# Reading a minibinder interface on a tetratricopeptide repeat protein

A phenylalanine presents its aromatic ring on a helix of our target, a bacterial tetratricopeptide repeat protein. Aliphatic and charged side chains share the surface with it, and the amino-terminal loop borders the site. An 81-residue minibinder is modelled against this patch.

Target sequence: MYDFNHLERRAKELIASGNAADAIKIYLFMADGDQSLDAGYLGERLGECYENLGDLHAAKYWYGRAVEENPDIRQASVEARKRLHQIGIDPFLGDAEKKS

Starting binder sequence: MSVKEELAEVIKEVLEEAKKAGASEASLREVEDILEDLKKAESPADILRVIANLADVAYRELKKKISKRFVDKLIELIIKV

In silico complex, binder last:
Amino acid sequence: MYDFNHLERRAKELIASGNAADAIKIYLFMADGDQSLDAGYLGERLGECYENLGDLHAAKYWYGRAVEENPDIRQASVEARKRLHQIGIDPFLGDAEKKS
Amino acid sequence: MSVKEELAEVIKEVLEEAKKAGASEASLREVEDILEDLKKAESPADILRVIANLADVAYRELKKKISKRFVDKLIELIIKV
């Protein structure tokens, strides 16, 4: 297993410098092949990054993945998913579910 | 220089370092297979998979000989994909 700590440190530096899009690339690389998402941790980080970018559909999707893996620990993702649901975000249907 | 060209050079460096470290023939074959996988790669997802497989074999075979420069290069490539 490669050094997750170095990858995560770089991702956090990118977020702090306003480069959430690049941080997403690192987190997606870390998540590849890890269906548990490190007990949902990576899903929560990805949700936060996409929310930072304003992609609320992707954010809600990833918060949902974090909750699926570990709802007891990922309470921040539970609350974020509820918040996004309350404003009408649907990660499964994306832009397709519009009120007509 | 393309991400594929840069990654190919990194894989060849890992192969040479693994040879110096006395890695088994099976492990050297694994690194060669990763290079072949790169040649077949057609999508960003294919390239990211190659990077992941390379990282796994490099950490397994080279362990604490892994340099900061190597890790920084992998991160650079991940971002460029």
């Amino acid at each position: 297993m490669y050094d997750f700590n170095h990858l995560e440190r770089r991702a956090k530096e990118l977020i702090a410098s306003g480069n959430a899009a690049d941080a997403i690339k690192i987190y997606l690389f870390m998540a590849d092949g890890d269906q548990s998402l490190d007990a949902g941790y990576l899903g929560e980080r990805l949700g936060e990054c996409y929310e930072n970018l304003g992609d609320l559909h992707a954010a809600k999707y990833w918060y949902g993945r974090a909750v699926e893996e570990n709802p007891d620990i990922r309470q921040a993702s539970v609350e974020a998913r509820k918040r996004l649901h309350q404003i009408g975000i649907d990660p499964f249907l994306g832009d397709a579910e519009k009120k007509s | 220089m393309s991400v594929k060209e840069e990654l190919a050079e990194v894989i060849k460096e890992v192969l040479e370092e693994a040879k110096k470290a006395g890695a088994s023939e099976a492990s050297l074959r694994e690194v060669e297979d990763i290079l072949e996988d790169l040649k077949k790669a057609e999508s960003p997802a294919d390239i990211l998979r190659v990077i992941a497989n390379l990282a796994d074999v490099a950490y397994r075979e080279l362990k604490k000989k892994i340099s900061k420069r190597f890790v920084d290069k992998l991160i650079e490539l991940i971002i460029k994909v």

Every structure here, and every call on whether binding rises, falls or holds, is computed rather than measured.

In the starting design, binder helix 3 lies across the target's Phe29 and Tyr2, while helix 4 runs from the target's His6 toward Lys25 and Asp22. All edits are to the binder. Each variant is made from, and compared with, the best design so far, called the parent.

## p.Ile51Val, p.Ala52Ile and p.Ile78Asn

Binder Ile51, Ala52 and Ile78 all touch the target's Phe29, and Ile78 also meets its Lys25. What happens when the first shrinks, the second grows and the third turns polar?

Prediction: Computed binding goes down, and the parent stays. The variant cannot be placed reliably. Disturbed nonpolar packing around the ring is plausible, but no single edit can be blamed.

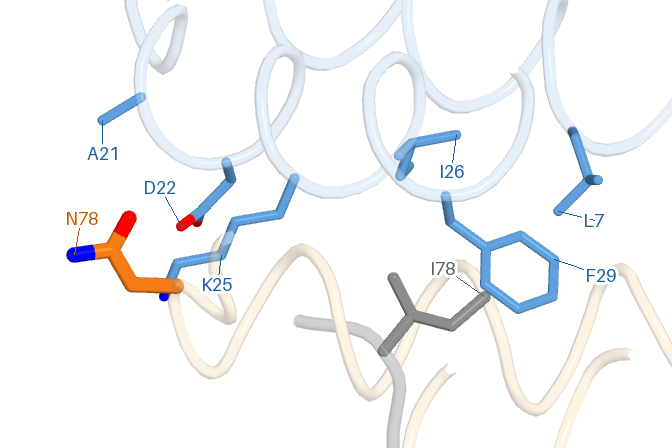
The p.Ile78Asn edit laid onto the parent's pose near target Lys25, Ile26 and Phe29, with the old side chain gray, the new one orange and target residues blue. In every panel, a dashed line is a polar contact in that particular model; the text counts only contacts that most of the models share.

## p.Val71Tyr

Val71, on binder helix 4, touches the target's His6. How does a large aromatic side chain fare in its place?

Prediction: The edit is predicted to strengthen binding, and this variant becomes the parent. Tyr71 reaches target Asp3 and Leu7 as well as His6. That broader coverage probably outweighs the contacts lost elsewhere, between binder Ala55 and target Tyr2 and between binder Tyr59 and target Met1.

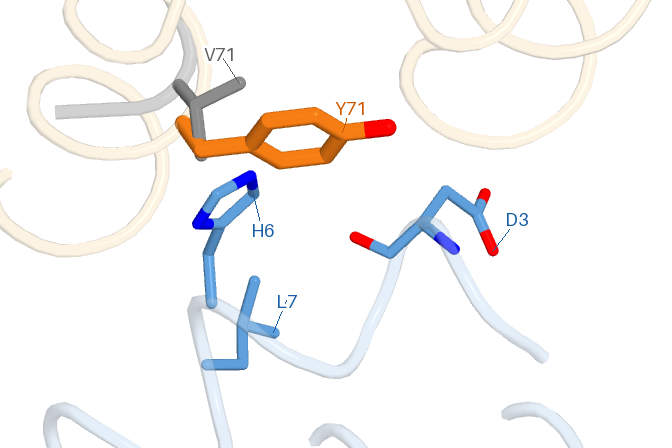
The p.Val71Tyr edit beside target Asp3, His6 and Leu7.

## p.Ile51Phe, p.Lys68His and p.Ile79Glu

Binder Ile51 rests against target Phe29, and binder Lys68 against target His6. Binder Ile79 touches target Asp22 and makes a backbone hydrogen bond to target Lys25. What do two rings and an acid do here?

Prediction: This variant is expected to be a much weaker binder and is set aside. Its position on the target is uncertain. Glu79 might repel the target's Asp22, though either ring could also fit poorly.

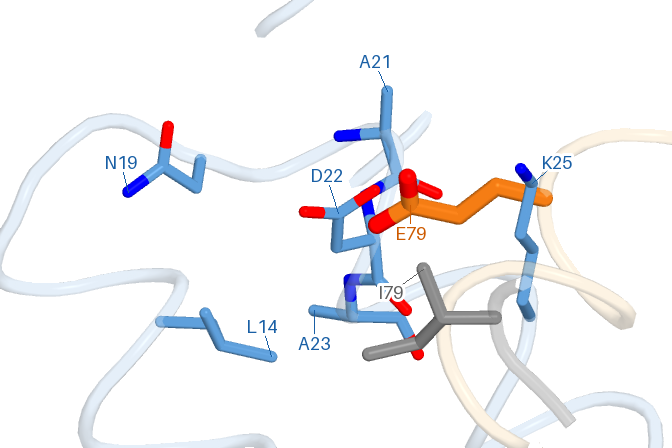
The p.Ile79Glu edit laid onto the parent's pose near target Leu14, Asp22 and Lys25.

## p.Ile78Val

Binder Ile78 lies against the target's Lys25 and Phe29. Valine keeps its branched, nonpolar character with one carbon fewer. Does binding change?

Prediction: Computed binding drops sharply, so Ile78 stays. No dependable pose emerges, but the result suggests that isoleucine's full reach is needed to meet the ring and the lysine's hydrocarbon stem.

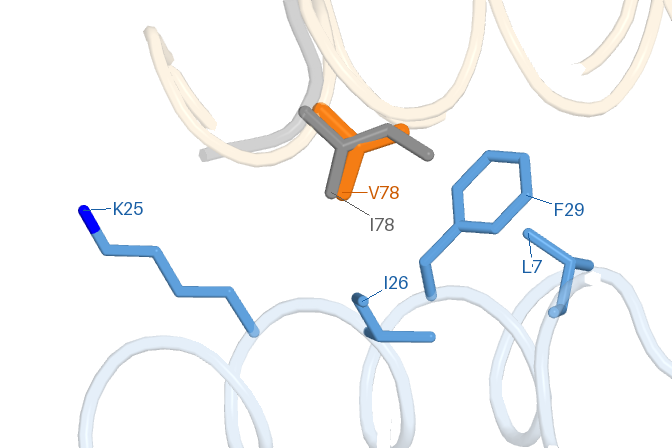
The p.Ile78Val edit with target Leu7, Lys25, Ile26 and Phe29.

## p.Ala52Tyr, p.Ile75Phe and p.Ile78Gln

Binder Ile75 sits among target His6, Leu7, Arg10 and Ile26, while binder Ala52 and Ile78 flank target Phe29. What follows from aromatics at 52 and 75 and an amide at 78?

Prediction: The variant is predicted to bind far worse, and the parent is kept. Its contacts cannot be assigned with confidence. Crowding by the rings and lost hydrophobic contact at 78 are both possible causes.

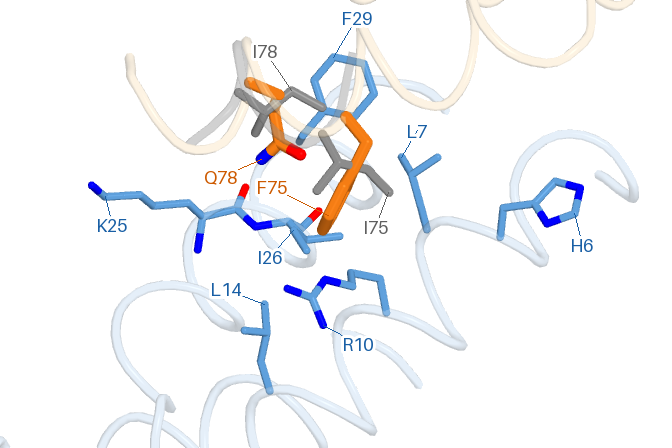
The p.Ile75Phe and p.Ile78Gln edits laid onto the parent's pose near target Leu7, Arg10, Ile26 and Phe29.

## p.Tyr59Arg

Tyr59, on binder helix 3, touches the target's Asp3. How does a positive charge fare next to that acid?

Prediction: Arginine is predicted to weaken binding, so Tyr59 remains. Without a trustworthy pose, there is no evidence of a salt bridge. A flat ring may suit the target's loop better than a flexible chain does.

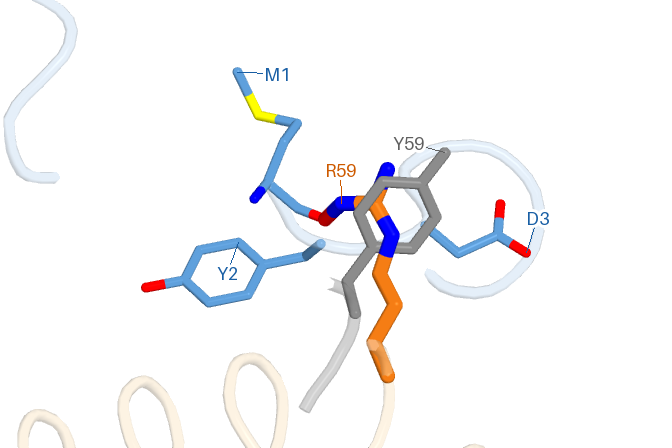
The p.Tyr59Arg edit beside target Met1, Tyr2 and Asp3.

## p.Met1Ser, p.Asp56Ser and p.Phe70Ile

The binder's own Met1 is in a loop, its Asp56 in helix 3 and its Phe70 in helix 4. None keeps steady contact with the target. What comes of replacing all three?

Prediction: Computed binding goes up greatly, and all three edits pass into the new parent. Ser56 forms a hydrogen bond to the backbone of the target's Met1, while binder Ser1 and Ile70 make no lasting contact. A small hydroxyl that suits the loop is an attractive explanation, but the edits arrive together and their shares are unknown.

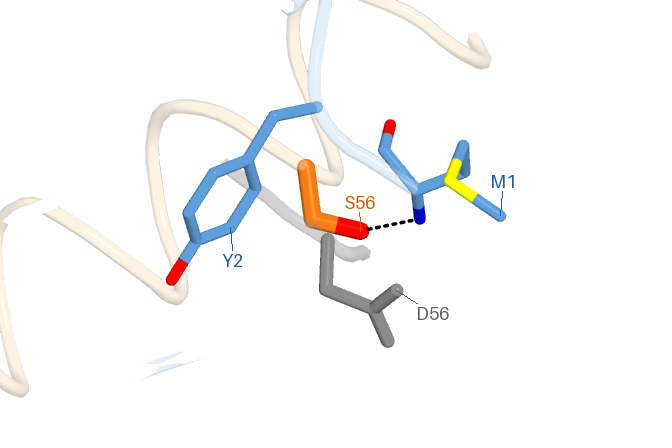
The p.Asp56Ser edit beside target Met1 and Tyr2.

## p.Ala52Ile

Binder Ala52 meets the target's Phe29 with only a methyl group. What does a larger hydrophobic side chain do when it is the sole edit?

Prediction: The variant is inferior by the score, and Ala52 is retained. Ile52 touches target Tyr2 as well as Phe29, so the contacts alone do not explain the loss. Perhaps its bulk keeps helix 3 from settling closely.

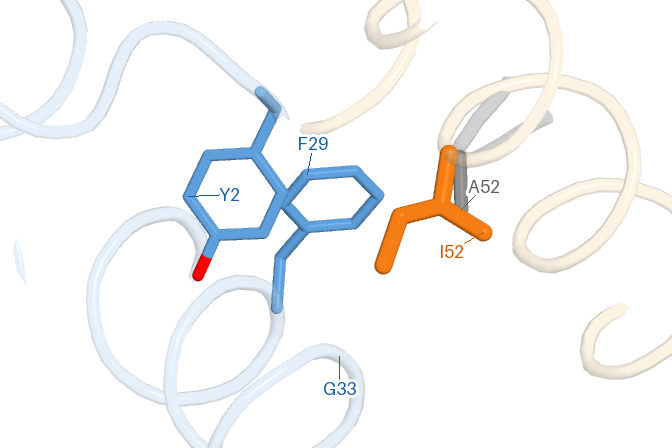
The p.Ala52Ile edit with target Tyr2, Phe29 and Gly33.

## p.Tyr71Ile, p.Asp72Tyr and p.Ile78Leu

In this parent, binder Tyr71 covers target Asp3, His6 and Leu7 and hydrogen-bonds to the Asp3 backbone. Binder Asp72 hydrogen-bonds to target His6, and binder Ile78 touches target Lys25 and Phe29. What if the tyrosine moves along one position and Ile78 becomes its isomer?

Prediction: Together the edits are predicted to weaken binding greatly, and none is kept. No clear arrangement of the complex results. Removing both hydrogen-bonding side chains may contribute, as may leucine's different branching.

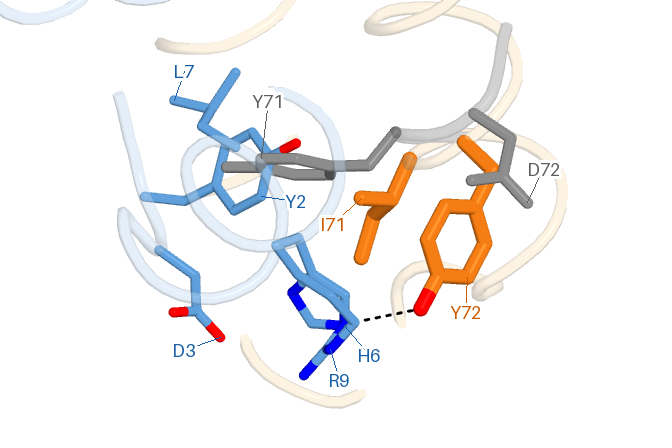
The p.Tyr71Ile and p.Asp72Tyr edits near target Asp3, His6 and Leu7.

## p.Tyr71Val

Binder Tyr71 spans the target's Asp3, His6 and Leu7. With Ser56 now holding the same target loop, what does a return to valine do?

Prediction: A far weaker binder is expected, so tyrosine stays. Val71 touches only target His6, giving up Leu7 and the hydrogen bond to Asp3. Both directions of this swap suggest that tyrosine helps by bridging the target's loop and helix.

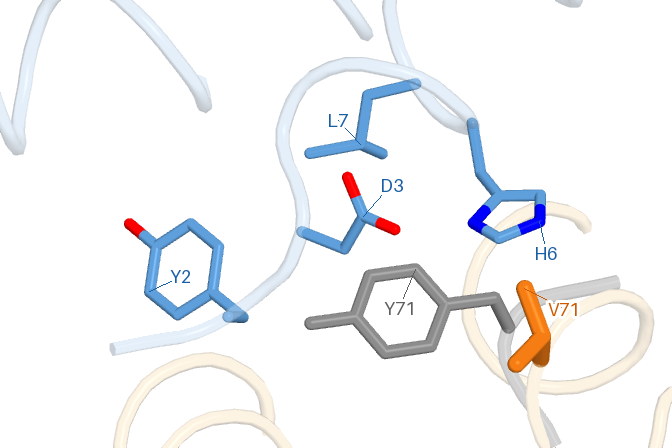
The p.Tyr71Val edit with target Tyr2, Asp3, His6 and Leu7.

## p.Ala52Arg, p.Ser56Thr and p.Ile79Tyr

Binder Ala52 touches target Phe29, binder Ser56 bonds to the target's Met1 backbone, and binder Ile79 meets target Asp22 and Lys25. How does the interface respond when all three grow?

Prediction: Computed binding falls steeply, leaving the parent in place. The binder's placement is unresolved. Arginine may crowd position 52, as isoleucine seems to, but the other edits could matter as much.

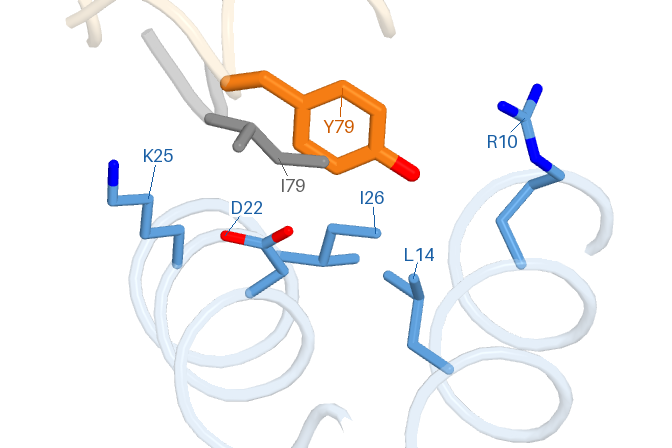
The p.Ile79Tyr edit near target Leu14, Asp22, Lys25 and Ile26.

## p.Ile78Glu

Binder Ile78 contacts both the charged Lys25 and the aromatic Phe29 of the target. What does glutamate make of these neighbours?

Prediction: The variant is predicted to bind much worse and is dropped. It has no reliable pose. Any attraction to the lysine probably fails to repay the cost of putting a carboxylate against a nonpolar ring.

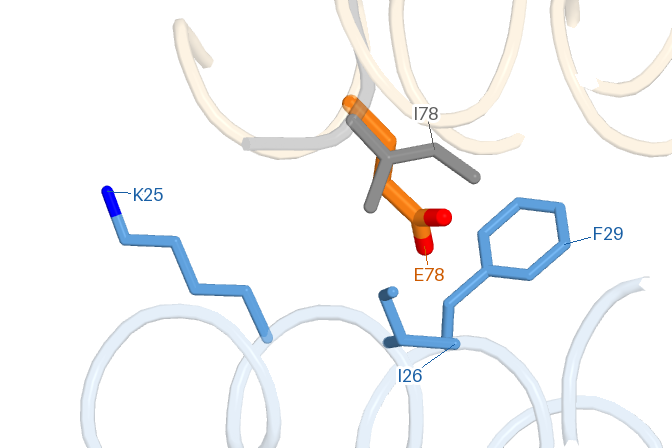
The p.Ile78Glu edit laid onto the parent's pose beside target Lys25, Ile26 and Phe29.

## p.Asn53Asp, p.Ser56Asp and p.Tyr59Val

On binder helix 3, Asn53 has no steady partner, Ser56 bonds to target Met1, and Tyr59 leans on target Tyr2 and Asp3. What is the effect of two acids and a valine?

Prediction: By the score this variant is inferior, and the parent stands. The binder shifts: its Asp53 forms a salt bridge with target Lys25 but sits near the like-charged Asp22. Binder Asp56 now touches target Lys25, binder Val59 meets target Phe29 and Asp32, and binder Ile79 loses its backbone hydrogen bond. The new contacts apparently do not make up for leaving the target's loop.

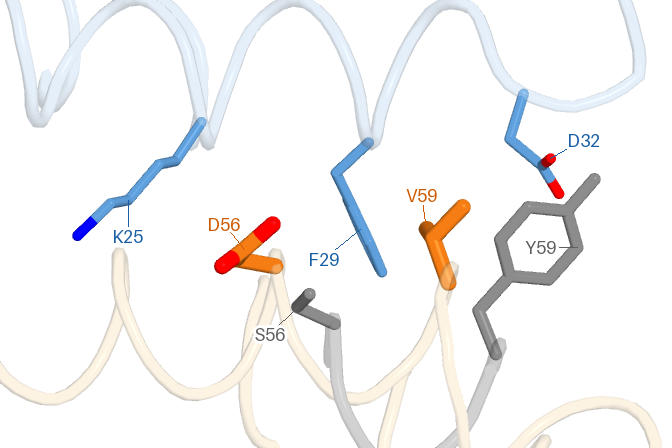
The p.Tyr59Val and p.Ser56Asp edits, with the parent laid onto the new pose, near target Lys25, Phe29 and Asp32.

## p.Ala55Leu, p.Tyr59His and p.Ile79Tyr

Binder Ala55 and Tyr59 both touch the target's Tyr2, while binder Ile79 lies by target Asp22 and Lys25. How do larger side chains at 55 and 79 combine with a smaller ring at 59?

Prediction: The combination is expected to be a much weaker binder and is not carried forward. Modelling gives no firm view of its contacts. This is another loss involving Tyr79, though again its effect cannot be separated from the others.

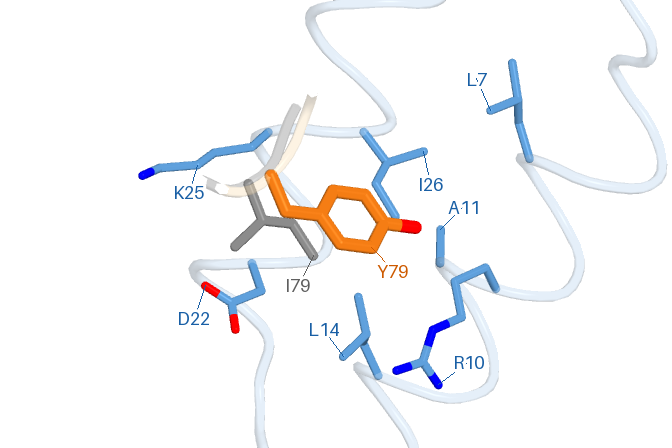
The p.Ile79Tyr edit laid onto the parent's pose near target Arg10, Leu14, Asp22 and Ile26.

## p.Ala52Gln, p.Asp72Lys and p.Ile79Lys

Binder Ala52 contacts target Phe29, binder Asp72 hydrogen-bonds to target His6, and binder Ile79 adjoins target Asp22. Where do an amide and two lysines lead?

Prediction: Computed binding goes far down, and the parent is unchanged. No convincing pose shows Lys79 pairing with the target's acid. Charge reversal at 72 or polar bulk at 52 could be responsible, as could the lysine at 79 itself.

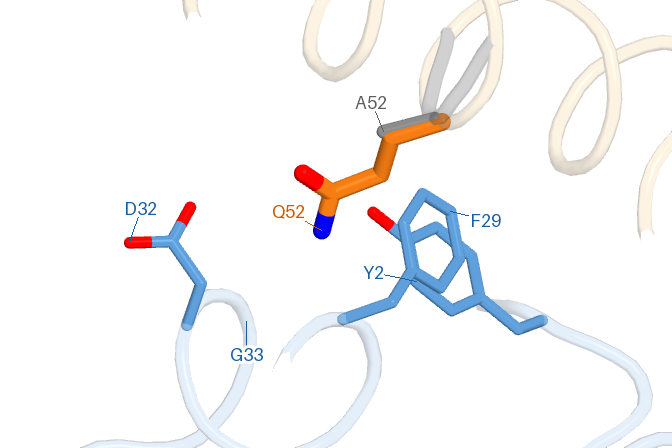
The p.Ala52Gln edit laid onto the parent's pose near target Tyr2, Phe29 and Asp32.

## p.Asp46Glu

Asp46, on binder helix 3, makes no steady contact with the target. Does lengthening it by one carbon matter?

Prediction: Computed binding is about the same, and the parent keeps Asp46. Glu46 also finds no lasting partner, as seems reasonable for a charge-preserving edit outside the interface.

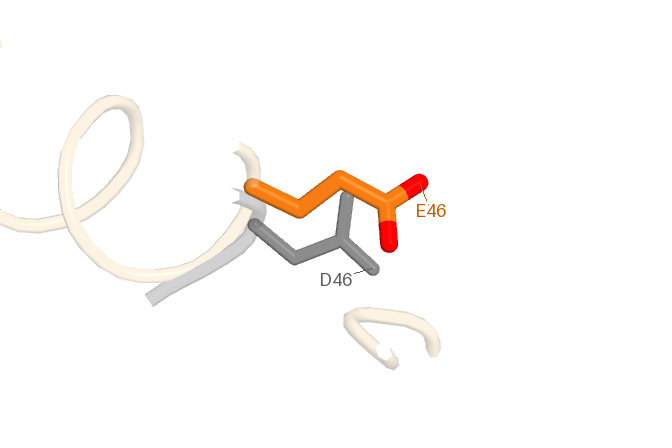
The p.Asp46Glu edit, with no target residue close enough to be drawn.

## p.Ile75Asp

Binder Ile75 nestles against the target's Leu7, Arg10 and Ile26. How does a short acid fare in this mixed setting?

Prediction: The edit is predicted to weaken binding severely, so Ile75 stays. The complex cannot be modelled with confidence. The spot probably acts as a hydrophobic pocket despite the arginine, making it costly to strip water from aspartate.

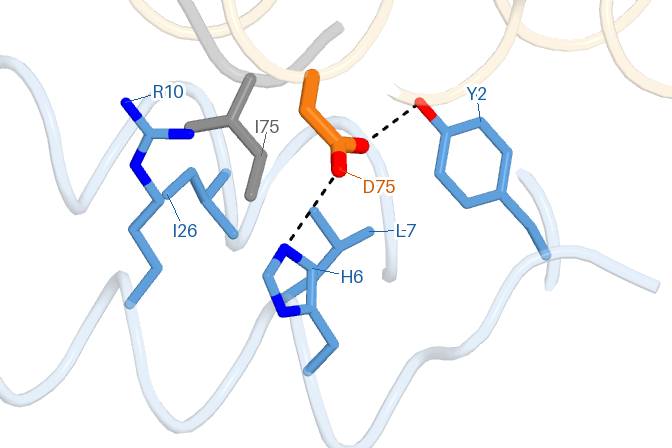
The p.Ile75Asp edit among target Leu7, Arg10 and Ile26.

## The resulting design and the target's preferences

The best design of the series carries p.Met1Ser, p.Asp56Ser, p.Phe70Ile and p.Val71Tyr. It is predicted to bind far better than the start, and its interface is modelled with confidence.

Final binder sequence: SSVKEELAEVIKEVLEEAKKAGASEASLREVEDILEDLKKAESPADILRVIANLASVAYRELKKKISKRIYDKLIELIIKV

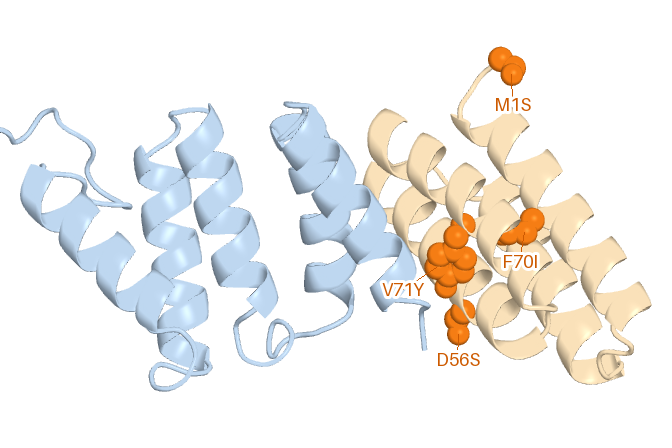
The whole final complex, with the target pale blue, the binder pale orange and side chains that differ from the start as orange spheres.

The predictions favor a closely fitted hydrophobic centre. Binder Ile75 sits against target Leu7, Arg10 and Ile26, while binder Ile51, Ala52 and Ile78 surround target Phe29. Size appears to matter in both directions, since alanine outranks isoleucine at 52 and isoleucine far outranks valine at 78.

At the target's amino-terminal loop, they favor aromatic cover and hydrogen bonds to the backbone. Single edits support binder Tyr71 and Tyr59, whereas Ser56 is supported only alongside its companion edits. Binder Ile51, Ala55, Lys68, Asp72 and Ile79 are sensible to keep, although they are changed only in combinations.

The edits to avoid, by these predictions, are acids at 75 or 78, added bulk at 52, and removal of the rings at 59 or 71. A charged target residue nearby is not enough reason to trade a well-fitted nonpolar or aromatic side chain for the opposite charge.